Biochemist: The target is the putative glutamine amidotransferase MTH_191 from Methanothermobacter thermautotrophicus.

Target sequence: CGIAGVVYKDGKLHSVGADMTRMLHALQHRGPDSAGFAIYGGLGLEENDYLLNIEVKDKPGLLDMVKETVELVSPIGSDEVIPSVENHIIYRCRITLESFSQLKPLIMDIDSIDDVIVLNGSHSFEMIKDVGSVLEIADRYDTWSKKGTHAIGHTRFSTESIVDRYHAHPFQSYIIPDITVVHNGQITNYWKIREPLERKGHIFETNNDTECIVHYVADKLASGYSLEEALEQSVKDMDGPFSYIVGTPQGVGIAKDQLGLRPGVMAENDEVFAVASEEVSLREVMDTSEVEQISPGEVRVYEI

Starting nanobody, numbered sequentially: EVQLVESGGGLVQPGGSLRLSCAASGSIFSSYAMAWYRQAPGKGRELVAGISSGGSTNYADSVKGRFTISRDNAKNTLYLQMNSLRPEDTAVYYCAARIWTHSGYSDYWGQGTLVTVSS

Folding the sequences together gives this model.
């Protein structure tokens, strides 16, 4: 698995989709299974609008049923259908909600439709995740043209027991808006982390340890921690070899386990901060002469 | 906009107790996550405890079991009950209010109240 992140310090729109595509492609040296992107800052949605991102099996009447379910809550604004593999389409639609708290219940209602899975709903970022190579996904979703202020991404290398769009990174929590995580490694005590979060009302959709990370970080942020503080505490609480990147509307955060067992490098110049599993990925977005290794137990936060 | 004013600091002997208060004025207190921070001489500001708008709490390891954060939304007031105080708890304590929205993150800070733990 490989992870990458890029942040433009000036807070203006840049070709981060193209940047992330090149960074992830550089990490796909060996038979890729899936890739995912969270691209922040470019959607330009009005304050109460959200983008829903829905996987729908390509069969008669099903998309209409999805639209009817959405329309019980909100008129549909702009929408699009993206043909995908394995007899599926990806339906994306803009909706308006009275509050953020309506988002997860709507997602759960749509998810209750057979052969329909909501991949995410968001305001400040676009999630793209699918099976296939980085370049296949980039062509399918036109990641090359996506603009934003920052992005995080993930690519998976072969031999997982489950390979589908739903289990691809990034993962998202809905306790607070627009938090995403990409992860390389394993959280060996994830059940001990998960149980208290469930008691606090977090709803887990998978048994994936990366989902546990995003819920943990969101919980700390919701209780008044800064991002840096949340990540510092995670390094103390979580066991196992891990490196992860969290995306937020304001930037990214990086954390590495106390033993430092997963690879990770980062670099920074006057314009850009970047992080990746391998140096070859950083070279896609900046001069690599100033590359640092991420130290054991290290936490870094870059906010625009 | 939210304005925060801390009170309750003072001199206390090791093993003693103090209760800090943070009065909030301005807009909706009940929607904010709240936190206590402290800054010891020569050190950076560090998180002590946090409490969500819904009442869920988190504590720094150094204070677990000794300090209790609570909030009274009817009075727009945040509290920190500090028991079994130690000399290393000596610091200026700050109240913070935070809100995370889909457009960003905002925080507000009080001016602080001094707690001194010495014999």
């Amino acid at each position: 698995c490989g992870i990458a992140g890029v942040v433009y310090k000036d807070g203006k729109l840049h070709s981060v989709g193209a940047d992330m595509t090149r960074m992830l492609h550089a990490l796909q040296h060996r038979g890729p299974d899936s890739a995912g992107f969270a691209i922040y800052g470019g959607l330009g949605l009005e304050e109460n609008d959200y983008l829903l991102n829905i996987e729908v099996k390509d069969k008669p009447g099903l998309l209409d049923m999805v639209k009817e379910t959405v329309e019980l809550v909100s008129p549909i604004g702009s929408d699009e259908v993206i043909p995908s593999v394995e007899n599926h389409i990806i339906y994306r639609c803009r909706i308006t909600l009275e509050s953020f708290s309506q988002l997860k219940p709507l997602i759960m209602d749509i998810d209750s439709i057979d052969d329909v899975i909501v991949l995410n709903g968001s305001h400040s970022f676009e999630m793209i995740k699918d099976v296939g190579s980085v370049l296949e996904i980039a062509d399918r979703y036109d990641t090359w043209s996506k603009k934003g202020t920052h992005a995080i991404g993930h690519t998976r290398f072969s031999t997982e027991s489950i390979v589908d769009r739903y289990h691809a990174h990034p993962f998202q929590s809905y306790i607070i808006p627009d938090i995403t995580v990409v992860h390389n490694g394993q959280i060996t005590n994830y059940w001990k982390i998960r149980e208290p979060l469930e008691r606090k009302g977090h709803i887990f959709e998978t048994n994936n340890d990366t989902e546990c990370i995003v819920h943990y970080v969101a919980d700390k942020l919701a209780s008044g921690y800064s991002l840096e503080e949340a990540l510092e505490q995670s390094v103390k609480d979580m066991d196992g070899p891990f490196s992860y990147i969290v995306g937020t509307p304001q930037g990214v955060g990086i954390a590495k386990d106390q033993l430092g067992l997963r690879p990770g490098v980062m670099a920074e110049n006057d314009e850009v901060f970047a992080v990746a599993s391998e140096e070859v990925s950083l070279r896609e977005v900046m001069d690599t002469s100033e590359v640092e290794q991420i130290s054991p137990g290290e936490v870094r936060v870059y906010e625009i | 906009e939210v304005q925060l004013v801390e009170s309750g600091g003072g001199l206390v002997q090791p093993g003693g107790s103090l209760r800090l208060s943070c009065a909030a004025s301005g807009s909706i207190f009940s929607s904010y996550a709240m936190a206590w921070y402290r800054q010891a001489p020569g050190k950076g500001r560090e998180l002590v405890a946090g409490i969500s708008s819904g009442g869920s709490t988190n504590y720094a390891d150094s204070v677990k079991g000794r300090f209790t954060i609570s909030r009274d939304n009817a009075k727009n007031t945040l509290y920190l009950q500090m028991n079994s105080l130690r000399p290393e708890d000596t610091a200026v304590y700050y109240c913070a209010a935070r809100i995370w929205t889909h457009s960003g993150y905002s925080d507000y800070w009080g001016q602080g109240t001094l707690v001194t733990v010495s014999s």

Structural biologist: All the structures and binding effects we discuss are computed, not measured.

Biochemist: The first round makes A33M and T57Y in the nanobody. A33 rests against target S223, and T57 grazes target K200. Is binding better, or not?

Structural biologist: It's predicted to be far worse, so the starting design remains our reference. No reliable pose emerges to show which substitution is responsible.

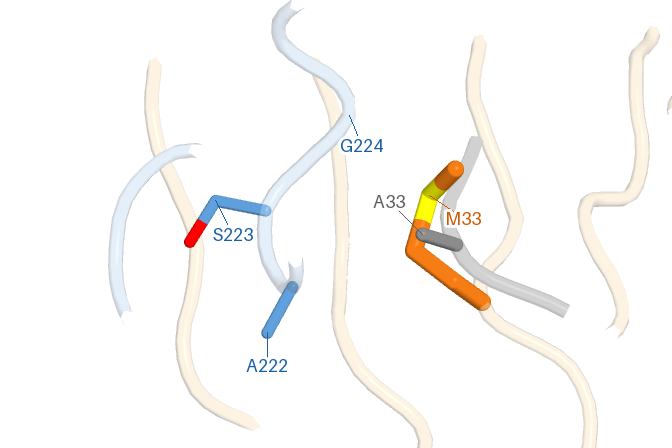
A33M beside target A222, S223 and G224, with the old side chain gray, the new one orange and target residues blue. Dashes in these pictures mark polar contacts in a single prediction; the discussion ignores those that don't recur across predictions.

Biochemist: Next come I51N, R98V and Y105V. The I51 and Y105 backbones hydrogen-bond to target S223 and Q250, respectively. R98 bonds to target G224 and forms a salt bridge with E229. Any benefit?

Structural biologist: None; they're a predicted liability. V105 keeps its backbone bond, but N51 and V98 only brush the target. Losing arginine's reach and charge may matter, though that change isn't isolated.

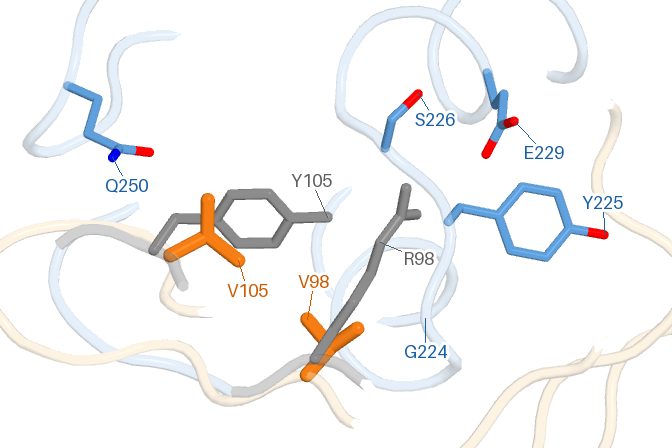
R98V and Y105V with target G224, S226, E229 and Q250.

Biochemist: Binder S27 and I28 make no lasting contact, and S53 skims target A222. Can a variant with S27F, I28T and S53Y out-bind the reference?

Structural biologist: No, it falls far short in the prediction. Tyrosine might crowd the surface near A222, but without a dependable pose that's conjecture.

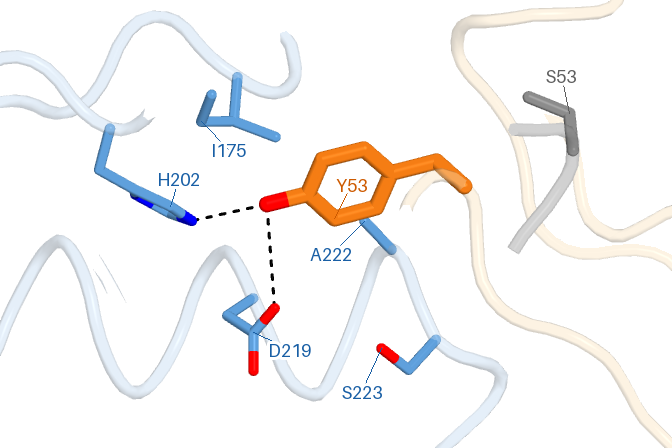
S53Y with target D219, A222 and S223.

Biochemist: Is binding better after Y105W alone, where the binder's backbone bonds to target Q250?

Structural biologist: No, it's computed to be much worse, with no trustworthy pose. Valine preserves that bond, so perhaps tryptophan's larger ring doesn't fit.

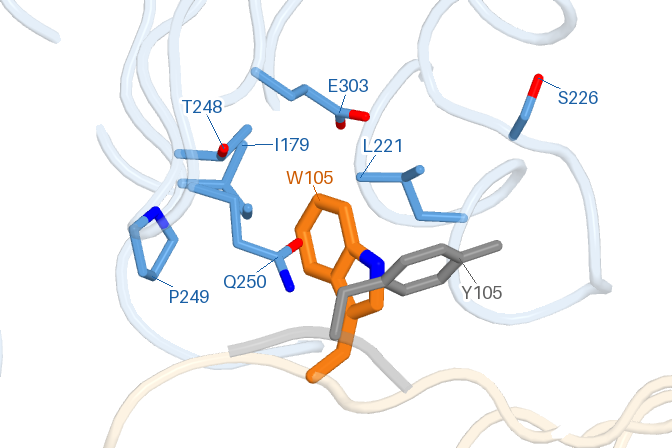
Y105W with target P249, Q250 and E303.

Biochemist: Any benefit from I28T, N58D and S106F? Only N58 steadily touches the target, hydrogen-bonding to K220 and S223 and lying against Y225.

Structural biologist: Yes, a predicted benefit, and all three enter the reference. D58 forms a salt bridge with target K220 and hydrogen-bonds to Y225. That pairing may outweigh repulsion from nearby target D219, although the other substitutions could contribute.

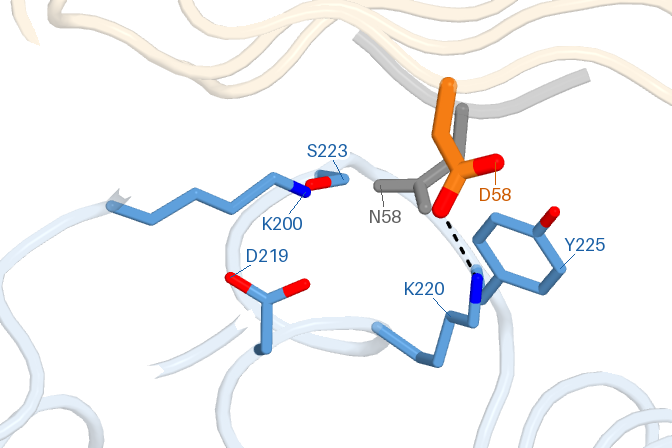
N58D with target D219, K220, S223 and Y225.

Biochemist: D58N and F106S undo two of those. D58 holds target K220 and Y225, while F106 has no steady partner. Can this variant out-bind the reference?

Structural biologist: No, it's expected to fall short. N58 hydrogen-bonds to target K220 and S223, but the salt bridge disappears, as does binder R98's with target E229. Weaker charge pairing is a plausible cause.

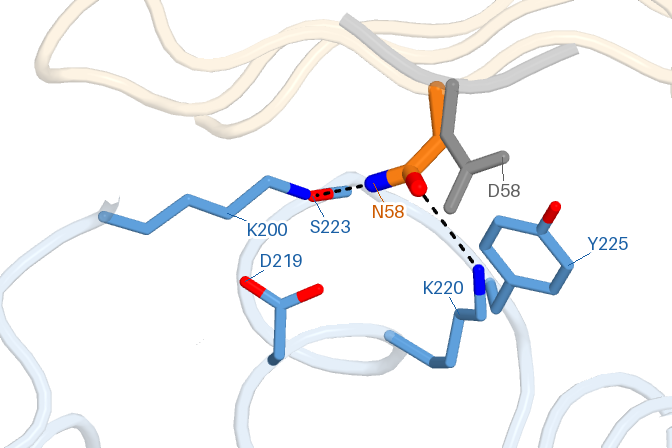
D58N with target K220, S223 and Y225.

Biochemist: Now D58N, at that same K220 contact, comes with A35S, where alanine just reaches target G224. Is binding better?

Structural biologist: Slightly better, yes, as modelled, and this becomes the reference. N58 hydrogen-bonds to target K200, D219, K220 and S223, and binder T57's backbone bonds to K200. S35 still only grazes G224, leaving its role unclear.

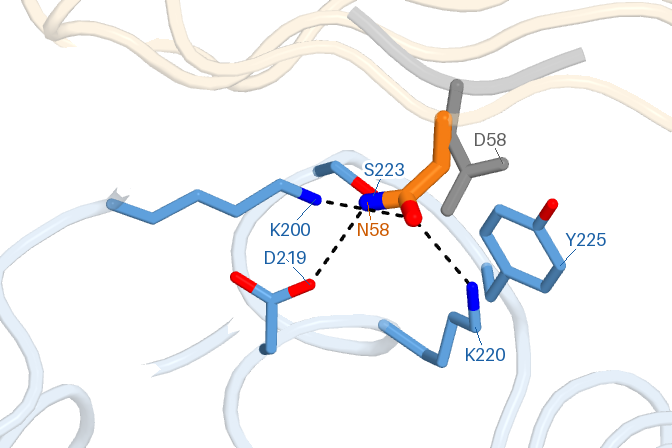
D58N with target K200, D219, K220 and S223.

Biochemist: Any benefit from A33I with N58D? A33 leans on target S223, and N58 makes those hydrogen bonds.

Structural biologist: No predicted benefit, no harm, so the reference stands. D58 pairs with target K200 and K220, and I33 touches A222 and S223, but binder I51 and R98 lose their bonds to the S223 and G224 backbones. Gains and losses may cancel.

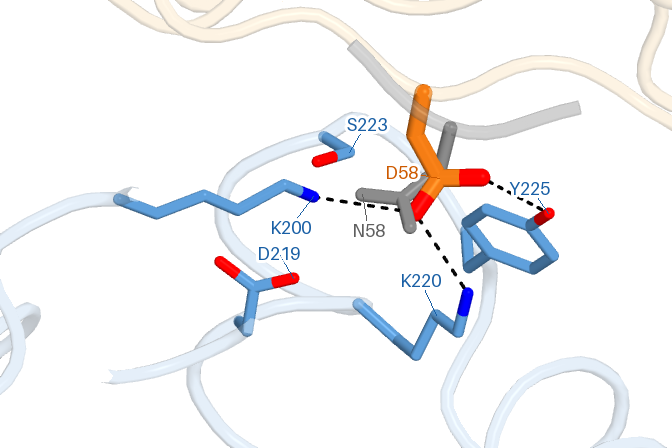
N58D with target K200, K220 and Y225.

Biochemist: Can A33V alone, changing that alanine against target S223, out-bind the reference?

Structural biologist: No, its computed binding is far worse. Valine touches target A222 and S223, but the pose shifts and binder I51 and T57 lose their backbone bonds. A branched side chain may disturb the close fit, though size alone can't explain it, given the tie with isoleucine present.

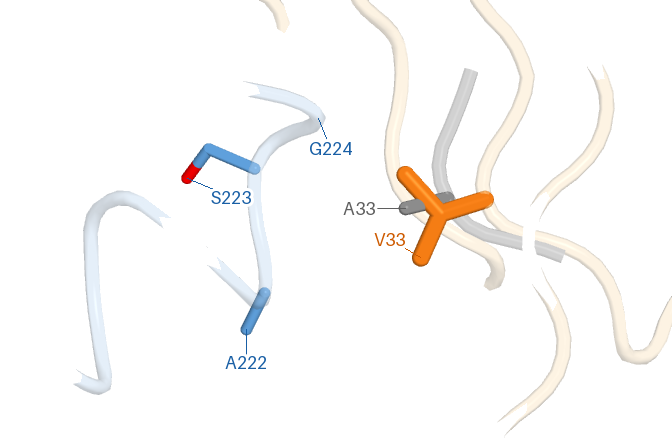
A33V with target A222, S223 and G224.

Biochemist: Is binding better after S27F, S35A and F106S? S35 brushes target G224; the other two lack stable contacts.

Structural biologist: It's predicted to be far worse, and no convincing pose forms. Such sparse contacts don't explain the drop.

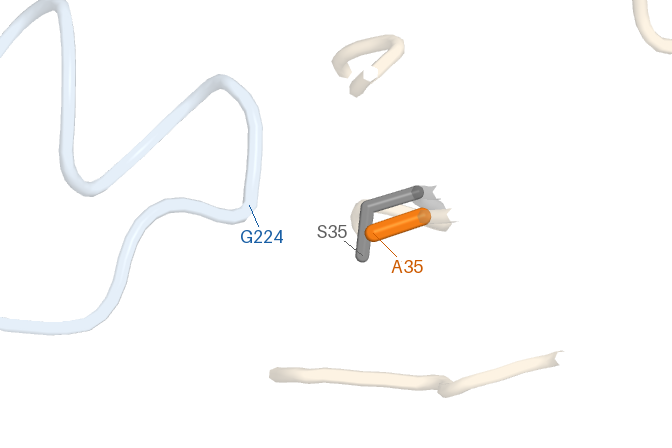
S35A with target G224.

Biochemist: Any benefit from N58D by itself? The asparagine bonds to target K200, D219, K220 and S223.

Structural biologist: Yes, a predicted benefit, making this the reference. D58 makes a salt bridge with target K220 and a hydrogen bond to Y225, apparently worth more than the neutral network. This design differs from round five's only by A35S, so that serine seems useful too.

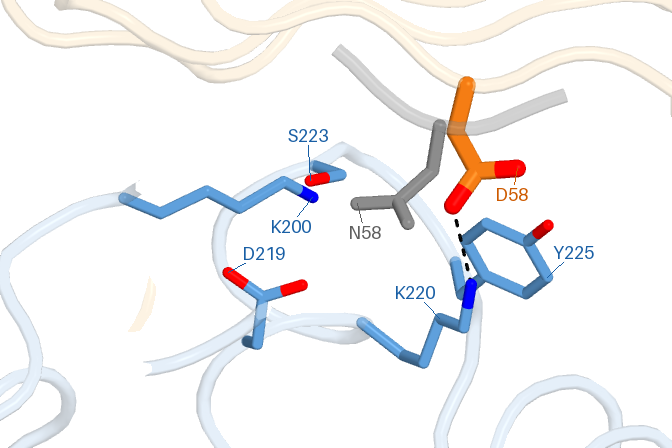
N58D with target K200, D219, K220 and Y225.

Biochemist: Binder A33 now only skims target L221 through G224, and F106 has no regular contact. Can A33I with F106S out-bind the reference?

Structural biologist: No, they tie in the prediction, and neither is kept. I33 settles against target A222 and S223 while binder I51's backbone bond goes, possibly an even trade.

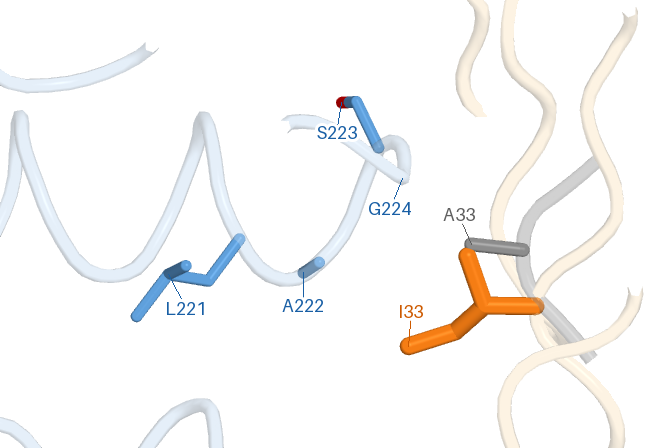
A33I with target L221, A222, S223 and G224.

Biochemist: Is binding better after S31D, S56N and D58E? S31 has no steady partner, S56 grazes target K200 and S223, and D58 engages target K220 and Y225.

Structural biologist: No, it's modelled as worse. E58 pairs with target K200 and K220, but sits near D219 and loses the Y225 hydrogen bond. Glutamate may be too long, though D31 and N56, with contacts unchanged, could share the blame.

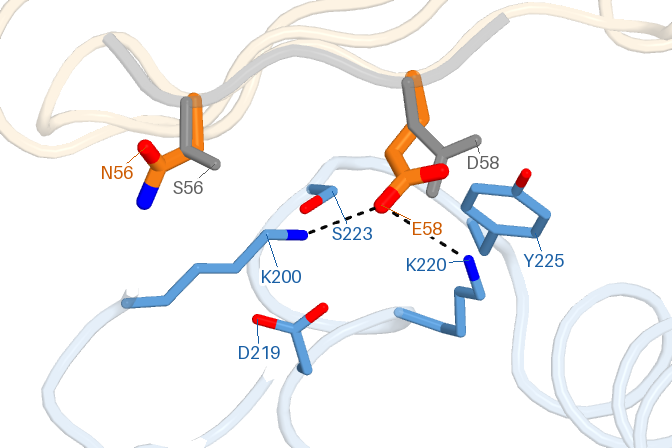
D58E and S56N with target K200, D219, K220 and Y225.

Biochemist: Any benefit from S27F, F106S and D107Q, all at binder positions without persistent target contact?

Structural biologist: None; they're a large predicted liability, with no credible pose. The contacts offer no explanation, though altered loop shapes might.

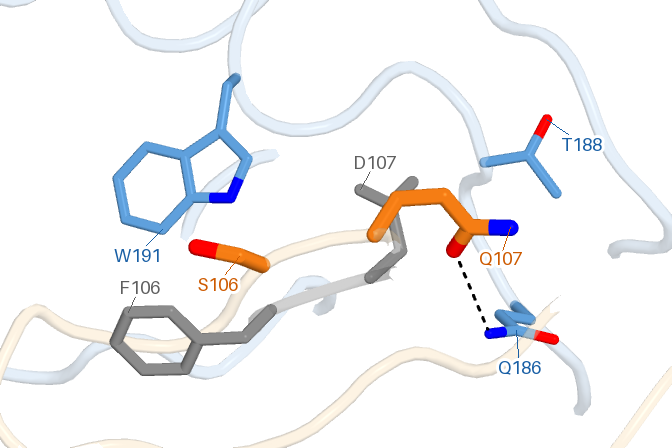
D107Q and F106S with target Q186, T188 and W191, the old binder overlaid on the new pose.

Biochemist: Can A33V with D107Q out-bind the reference? A33 lightly touches target L221 through G224, and D107 has no lasting contact.

Structural biologist: No, it's expected to fall far short. V33 meets target A222, while binder I51 loses its backbone bond and R98 stops resting on target Y225 and S226. Valine is the likelier culprit, given its effect alone.

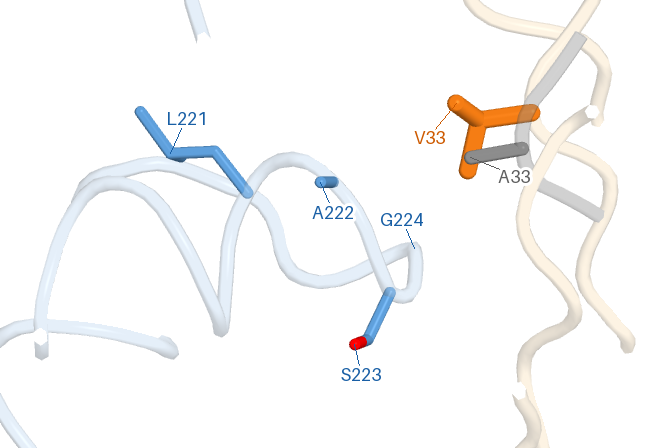
A33V with target L221, A222, S223 and G224.

Biochemist: Which design is best overall?

Structural biologist: The one carrying I28T, A35S, N58D and S106F. Its predicted binding is far better than the starting design's, with moderate confidence in the interface.

Final sequence: EVQLVESGGGLVQPGGSLRLSCAASGSTFSSYAMSWYRQAPGKGRELVAGISSGGSTDYADSVKGRFTISRDNAKNTLYLQMNSLRPEDTAVYYCAARIWTHSGYFDYWGQGTLVTVSS

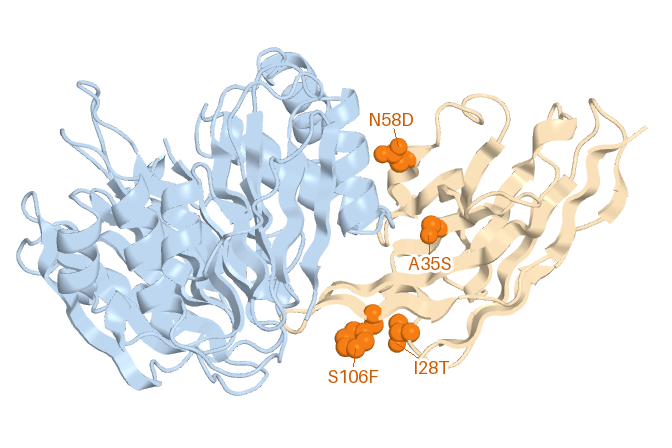
The final complex, with the target pale blue, the binder pale orange and side chains differing from the start as orange spheres.

Biochemist: So what does this target want from a binder?

Structural biologist: The predictions favor a short acidic side chain at binder position 58, pairing with target K220 and hydrogen-bonding to Y225. They also favor serine at 35, for reasons the contacts don't reveal. T28 and F106 are carried along, but their separate contributions are unknown.

The rest of the modelled interface relies on original residues. Binder Y37 hydrogen-bonds to target E229, binder L47 lies against target Y225, and the long R98 side chain reaches the target's G224 backbone. The binder's aromatic W100 covers hydrophobic target I176, I179 and L221, while its polar H102 bonds to target E47, H123 and S124. Binder I51 and Y105 contribute backbone bonds.

The predictions disfavor valine at 33 and tryptophan at 105, and nothing tried at 33 improves on alanine. Combinations containing S27F, D107Q, D58E or R98V also fare poorly, although none of those substitutions appears alone.